Designing a nanobody against a Dyadobacter DUF6883 protein

The target, a DUF6883 domain-containing protein from Dyadobacter (possibly one domain of it): MSKLPNCSEAVISRSKIEHYLLNPAHCEGKSKAMFFSKFGYSLANSSDFHESLRALACESLIIHIEERPPFGTRITTEGTLHTPDLRNPRVRIGWFFDRDDPKNIPRLITVIPVRSK

The starting nanobody: QVQLQESGGGLVQAGGSLRLSCAGSGRLDGIDRMAWFRQAPGKEREFVSSIDWERGSTVYRDSVKGRFTIARDNAANAVYLQMNSLKPEDTAVYYCAAILDYGGYNYWGQGTQVTVSS

Here is the predicted structure of the unmutated complex.
Amino acid sequence: MSKLPNCSEAVISRSKIEHYLLNPAHCEGKSKAMFFSKFGYSLANSSDFHESLRALACESLIIHIEERPPFGTRITTEGTLHTPDLRNPRVRIGWFFDRDDPKNIPRLITVIPVRSK
Amino acid sequence: QVQLQESGGGLVQAGGSLRLSCAGSGRLDGIDRMAWFRQAPGKEREFVSSIDWERGSTVYRDSVKGRFTIARDNAANAVYLQMNSLKPEDTAVYYCAAILDYGGYNYWGQGTQVTVSS
Repeated sequence: MSKLPNCSEAVISRSKIEHYLLNPAHCEGKSKAMFFSKFGYSLANSSDFHESLRALACESLIIHIEERPPFGTRITTEGTLHTPDLRNPRVRIGWFFDRDDPKNIPRLITVIPVRSK
Repeated sequence: QVQLQESGGGLVQAGGSLRLSCAGSGRLDGIDRMAWFRQAPGKEREFVSSIDWERGSTVYRDSVKGRFTIARDNAANAVYLQMNSLKPEDTAVYYCAAILDYGGYNYWGQGTQVTVSS
């Protein structure tokens, strides 16, 4: 109930990982790629990053649900990302469920670091 | 910084056609979808159509289904809206949007005016 629905079927795009999350040249100006590089992830080991995100799909817990008409539902989960340097930071993951998808399959939208409090 | 620029608007008689284009200056890598919205004077901005950037699946507002077609060209960082069988009620400023994370629309264009005369 507190887990991402259909988490084992989650779609985690290679393009989203390689061209956005781990791309230090991405013009969005973040800093996501820089964050992940501090913990040992880069384009060179993007497959390991994908595997860690796949594990998080089912290990992380729902913290927020937002309706985004006309598109669908955005669900945010939070969990511990396994990283090569073993510091294993907390992250929040944005998932999207398309309104018109009868299989209700989550798609990864973004990953955001959680700053300690 | 990504910027979007719409073009192709203009004046057309009812029943006519227009093709809108939206080009990104910069990288659109990692966006989830591109969308068209429109706003008539004194009205709220409303959704027209969107296309999934990687998979190409499309969504249309009911009132434009069958008349409008959205298409993408990932290599050109562009999205198009073919508008056929135009009606006076389609008159609006049309805006292109790129959606990165659904926390809002991350990028918006400046808009292009479409005017359909009867």

The target site has a hydrophobic patch of Phe71, Phe96 and Ile109 on strands that also carry Arg68, Arg74, Asp98 and Arg107. Nearby helices and loops add Lys16, His19, His26 and Glu28. Both chains are numbered sequentially. All structures and changes in binding here come from computation, not experiment.

Q: What happens when the binder's CDR3 loop changes aspartate 101 to tyrosine, glycine 103 to serine and tyrosine 105 to phenylalanine?

A: Predicted affinity falls sharply. The original residues lie along the target's Arg68, Phe71 and Arg74. The variant cannot be placed reliably, and no single substitution can be blamed.

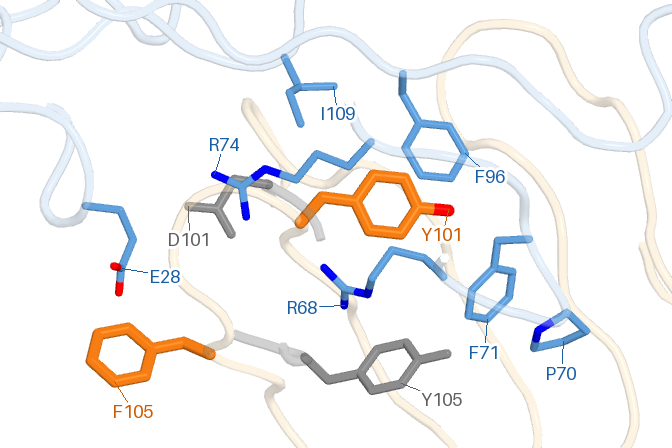
Aspartate 101 to tyrosine and tyrosine 105 to phenylalanine, old side chains gray and new orange, with target residues including Phe71 and Arg74 in blue. Only one of the repeated predictions is pictured each time, with dashes for its possible hydrogen bonds; the discussion ignores those that don't recur across predictions.

Q: What about arginine 33 to leucine, in CDR1?

A: This is predicted to be very damaging. Arg33 rests against target Phe71 and forms a salt bridge with target Asp98. Leucine cannot supply that charge, a possible explanation, though its placement is uncertain.

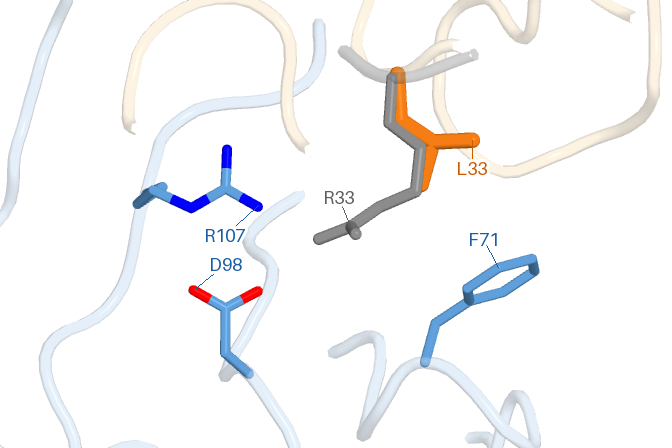
Arginine 33 to leucine, with target Phe71, Asp98 and Arg107.

Q: How does tyrosine 102 to asparagine fare in CDR3?

A: It is far inferior by the score, with no dependable pose. Tyr102 covers the target's Phe71, Phe96 and Ile109, a surface that probably suits a small polar amide poorly.

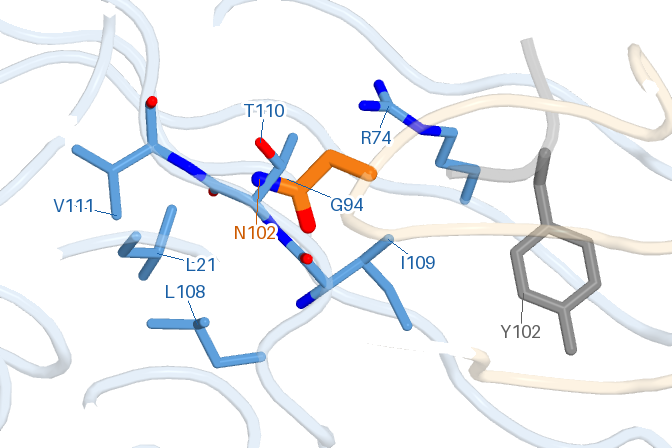
Tyrosine 102 to asparagine, overlaid on the earlier pose, with target Arg74 and Ile109.

Q: Suppose aspartate 29 in CDR1 and glutamate 54 and arginine 55 in CDR2 all change to threonine?

A: Predicted affinity drops steeply. Asp29 originally meets target His19 and His26, while Glu54 hydrogen-bonds to target Ser13. Disturbing these contacts may outweigh removing Arg55's repulsion from target Arg107, but the new arrangement is unclear.

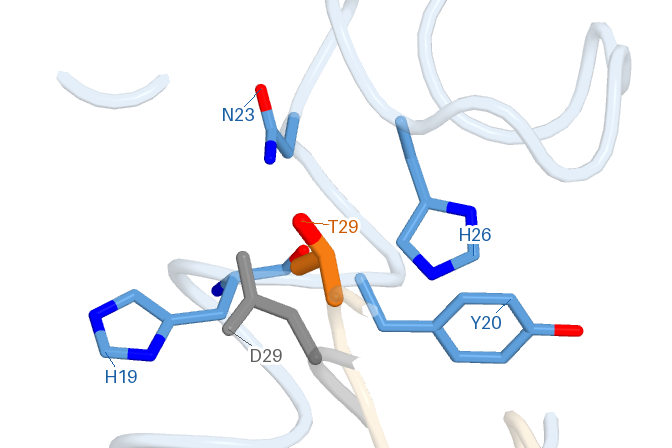
Aspartate 29 to threonine, overlaid on the earlier pose, with target His19 and His26.

Q: What does arginine 33 to threonine do?

A: It is far inferior by the score and leaves the pose uncertain. Like leucine, threonine is uncharged and cannot form the salt bridge to target Asp98.

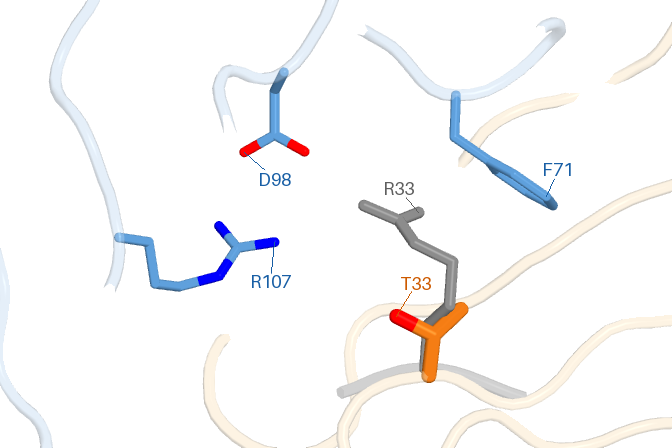
Arginine 33 to threonine, overlaid on the earlier pose, with target Phe71 and Asp98.

Q: What comes of combining aspartate 101 to leucine, tyrosine 102 to glutamine and tyrosine 105 to phenylalanine?

A: The combination is predicted to be severely damaging. It removes an acid near target Arg74 and an aromatic ring from the hydrophobic patch. Either could matter, and no trustworthy model distinguishes them.

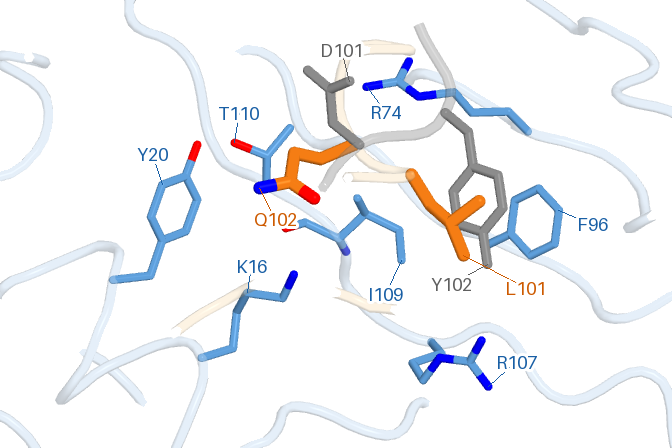
Tyrosine 102 to glutamine and aspartate 101 to leucine, overlaid on the earlier pose, with target Arg74 and Phe96.

Q: And tyrosine 102 to proline?

A: Predicted affinity rises, and this variant replaces the starting design as the current lead. Proline gives up target Ile109 but keeps the packing against Phe71 and Phe96 and the backbone hydrogen bond to Arg68. Next door, binder Asp101 loses its backbone bond to target Arg74, packs against that residue instead, and gains a salt bridge to target Arg68. The rigid, nonpolar ring may suit the patch while positioning the acid better.

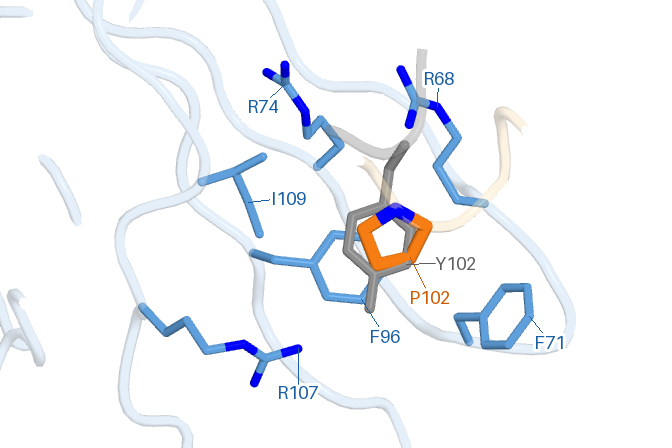
Tyrosine 102 to proline, with target Arg68, Phe71 and Phe96.

Q: What follows from changing the binder's aspartate 101 to glutamate?

A: The result is far inferior to the current lead by the score. Salt bridges to target Arg68 and Arg74 persist, although binder Asp32 loses contact with target Ile109. These contacts hardly explain so large a fall.

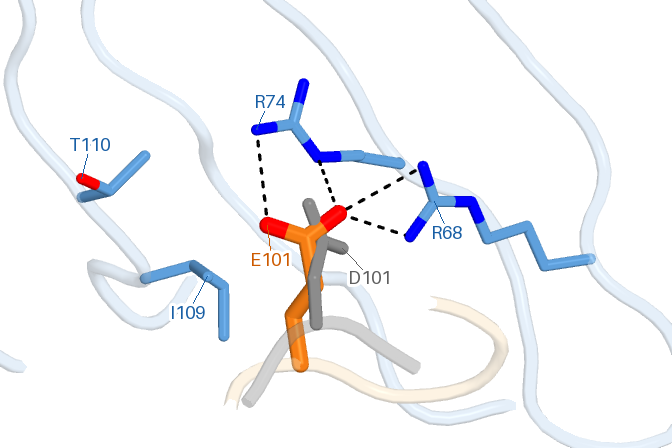
Aspartate 101 to glutamate, with target Arg68, Arg74 and Ile109.

Q: How about glutamate 54 to aspartate, leucine 100 to tyrosine and proline 102 to tyrosine?

A: Predicted affinity falls heavily, and the pose becomes doubtful. This round shortens a hydrogen-bonding partner of target Ser13 and Ser15, enlarges the residue against target Glu28, and undoes the proline. Any of these could contribute.

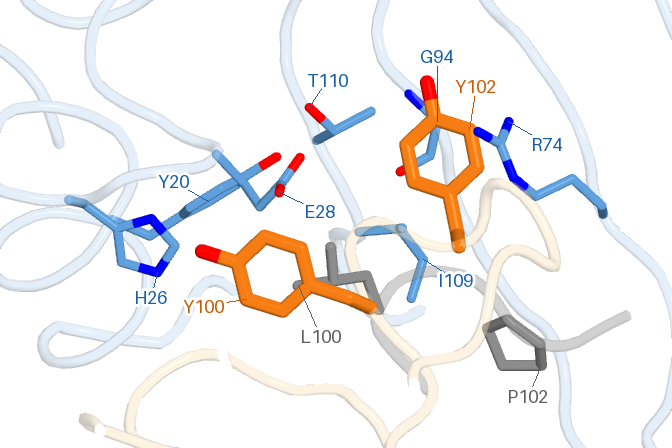
Proline 102 to tyrosine and leucine 100 to tyrosine, overlaid on the earlier pose, with target Glu28 and Arg74.

Q: What is the effect of glycine 104 to tyrosine, in CDR3?

A: It is predicted to be damaging. Both residues only graze target Arg68, so contacts offer no explanation. The loop may need glycine's backbone freedom.

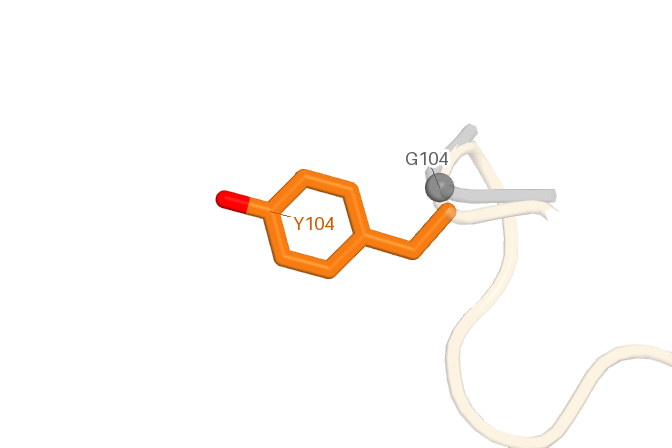
Glycine 104 to tyrosine, with no target residue near enough to draw.

Q: What if a round changes arginine 27 to serine, glycine 30 to valine and tyrosine 107 to arginine?

A: Predicted affinity falls greatly, with no reliable placement. In the current lead, Arg27 brushes target His19, Gly30's backbone bonds to target Lys16, and Tyr107 hydrogen-bonds to target Glu28. Valine might crowd CDR1, but its effect is not isolated.

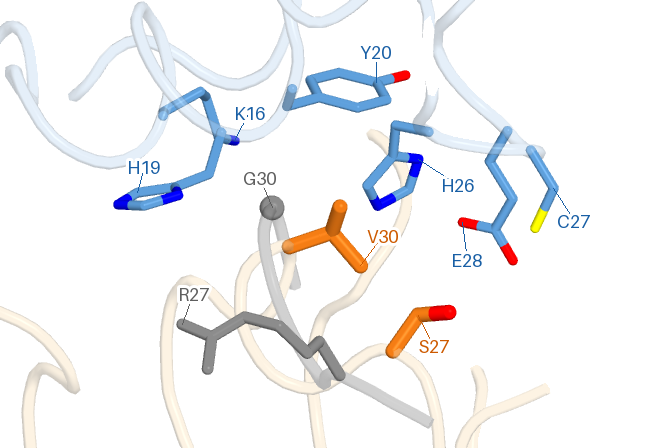
Glycine 30 to valine and arginine 27 to serine, with target Lys16 and His19.

Q: How do arginine 33 to serine, aspartate 52 to serine and leucine 100 to phenylalanine fare together?

A: They are predicted to be advantageous, and all join Pro102 in the current lead. Ser33 gives up contacts with target Phe71 and Asp98 but removes a positive charge beside target Arg107. Ser52, in CDR2, removes a negative charge beside target Asp98 and packs against Arg107. Phe100 leaves target Glu28 and makes only glancing contacts. Elsewhere, binder Asp32 gains packing with target Arg107, binder Glu54 meets target Val11, and binder Arg55 pairs with the target's Asp101.

Relief of repulsion is a plausible reason. Since neutral residues at position 33 fare badly alone, serine there may depend on its companions, but no substitution can take sole credit.

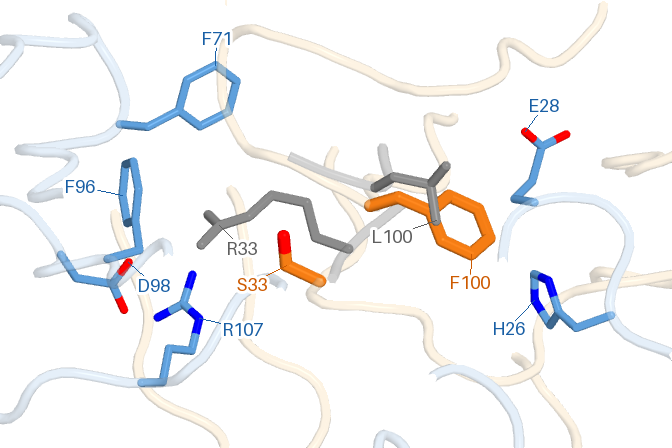
Leucine 100 to phenylalanine and arginine 33 to serine, with target Glu28, Asp98 and Arg107.

Q: What about aspartate 32 to glutamate, in CDR1?

A: It is far inferior by the score. Glutamate keeps the salt bridge to target Arg107 and adds one to Lys16, yet binder Phe37, Ser52 and Glu54 lose their packing against target Phe71, Arg107 and Val11, respectively. The longer side chain may nudge the surfaces apart.

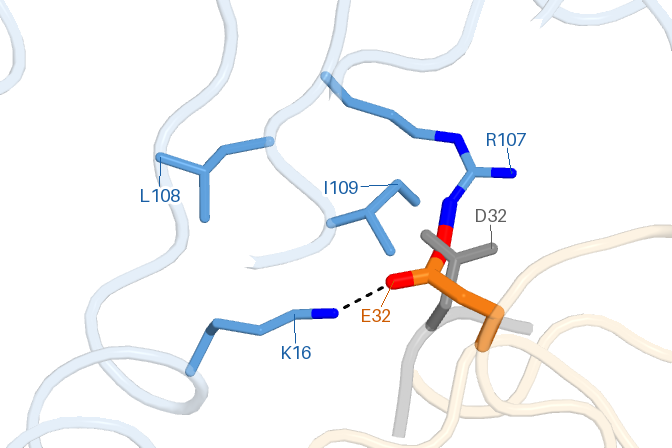
Aspartate 32 to glutamate, with target Lys16, Arg107 and Ile109.

Q: Suppose the binder changes serine 57 to arginine, isoleucine 99 to tryptophan and aspartate 101 to threonine?

A: This is predicted to be highly damaging, and the binding mode is unresolved. Threonine cannot keep the salt bridges to target Arg68 and Arg74. The bulkier residues may also disturb Ser57's hydrogen bond to target Asp98 and Ile99's fit against target Phe71.

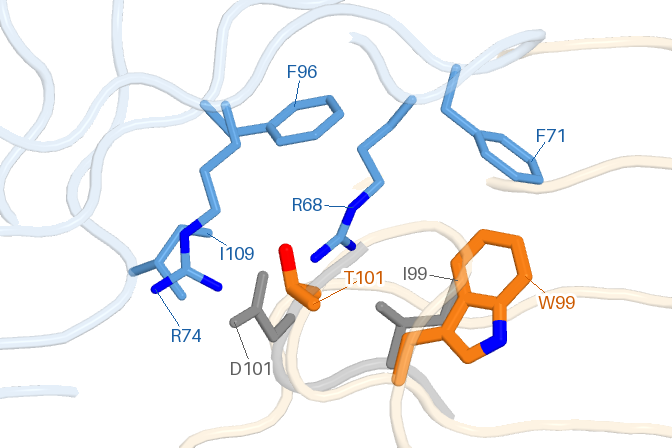
Aspartate 101 to threonine and isoleucine 99 to tryptophan, with target Arg68, Phe71 and Arg74.

Q: What results from arginine 27 to lysine, aspartate 32 to histidine and serine 52 to asparagine?

A: Predicted affinity falls sharply. Position 27 loses its hydrogen bond to the backbone of target Ala25, while positions 32 and 52 leave target Arg107 to bond with Asp98. The binder shifts, and its Phe37 parts from target Phe71. New salt bridges from CDR2 apparently do not compensate.

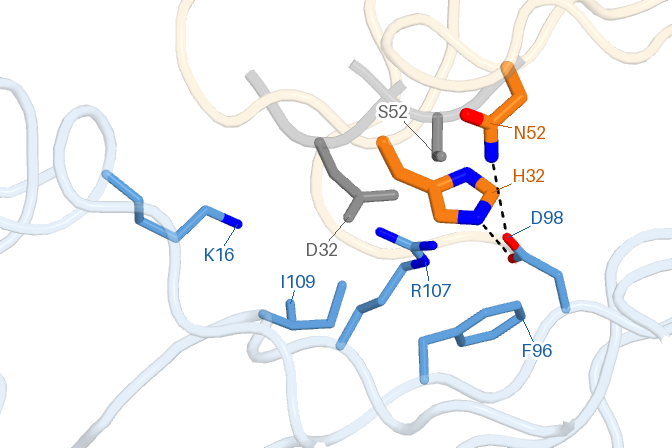
Aspartate 32 to histidine and serine 52 to asparagine, with target Phe96, Asp98 and Arg107.

Q: How does serine 57 to lysine fare in CDR2?

A: It is inferior by the score. A salt bridge replaces the hydrogen bond to target Asp98, and some contacts form elsewhere, but binder Asp32 and Ser52 lose packing against target Arg107, as does Glu54 against target Val11. Accommodating lysine seems to cost more than its charge returns.

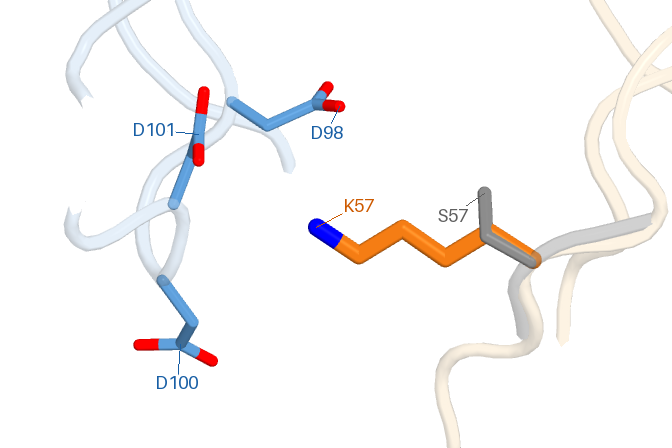
Serine 57 to lysine, the old binder overlaid on the new pose, with target Asp98, Asp100 and Asp101.

The best design overall carries arginine 33 to serine, aspartate 52 to serine, leucine 100 to phenylalanine and tyrosine 102 to proline. It is far superior to the start by the score, and its interface is modelled with confidence.

Its sequence: QVQLQESGGGLVQAGGSLRLSCAGSGRLDGIDSMAWFRQAPGKEREFVSSISWERGSTVYRDSVKGRFTIARDNAANAVYLQMNSLKPEDTAVYYCAAIFDPGGYNYWGQGTQVTVSS

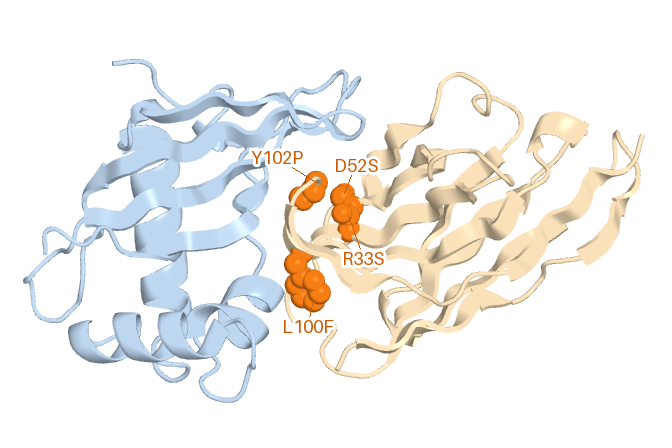
The final complex, target pale blue and binder pale orange, with side chains that differ from the start as orange spheres.

The predictions favor a binder that surrounds target Phe71 with nonpolar side chains: Phe37 and Phe47 from the framework, and Ile99 and Pro102 from CDR3. They also favor short acids at binder positions 32 and 101, the first facing target Arg107 and the second target Arg68 and Arg74. Serines at 33 and 52 are favored as a set with Phe100, and serine is preferred to lysine at 57. Around this core, the backbones of binder Asp29 and Gly30 bond to target His26 and Lys16, while binder Glu54 and Arg55 engage target Ser13 and Asp101.

The predictions argue against a polar amide at binder position 102, tyrosine in place of Gly104, and leucine or threonine at 33 as a lone change. They also discourage lengthening either key aspartate to glutamate. On this target, an extra salt bridge appears to be a poor trade for lost packing.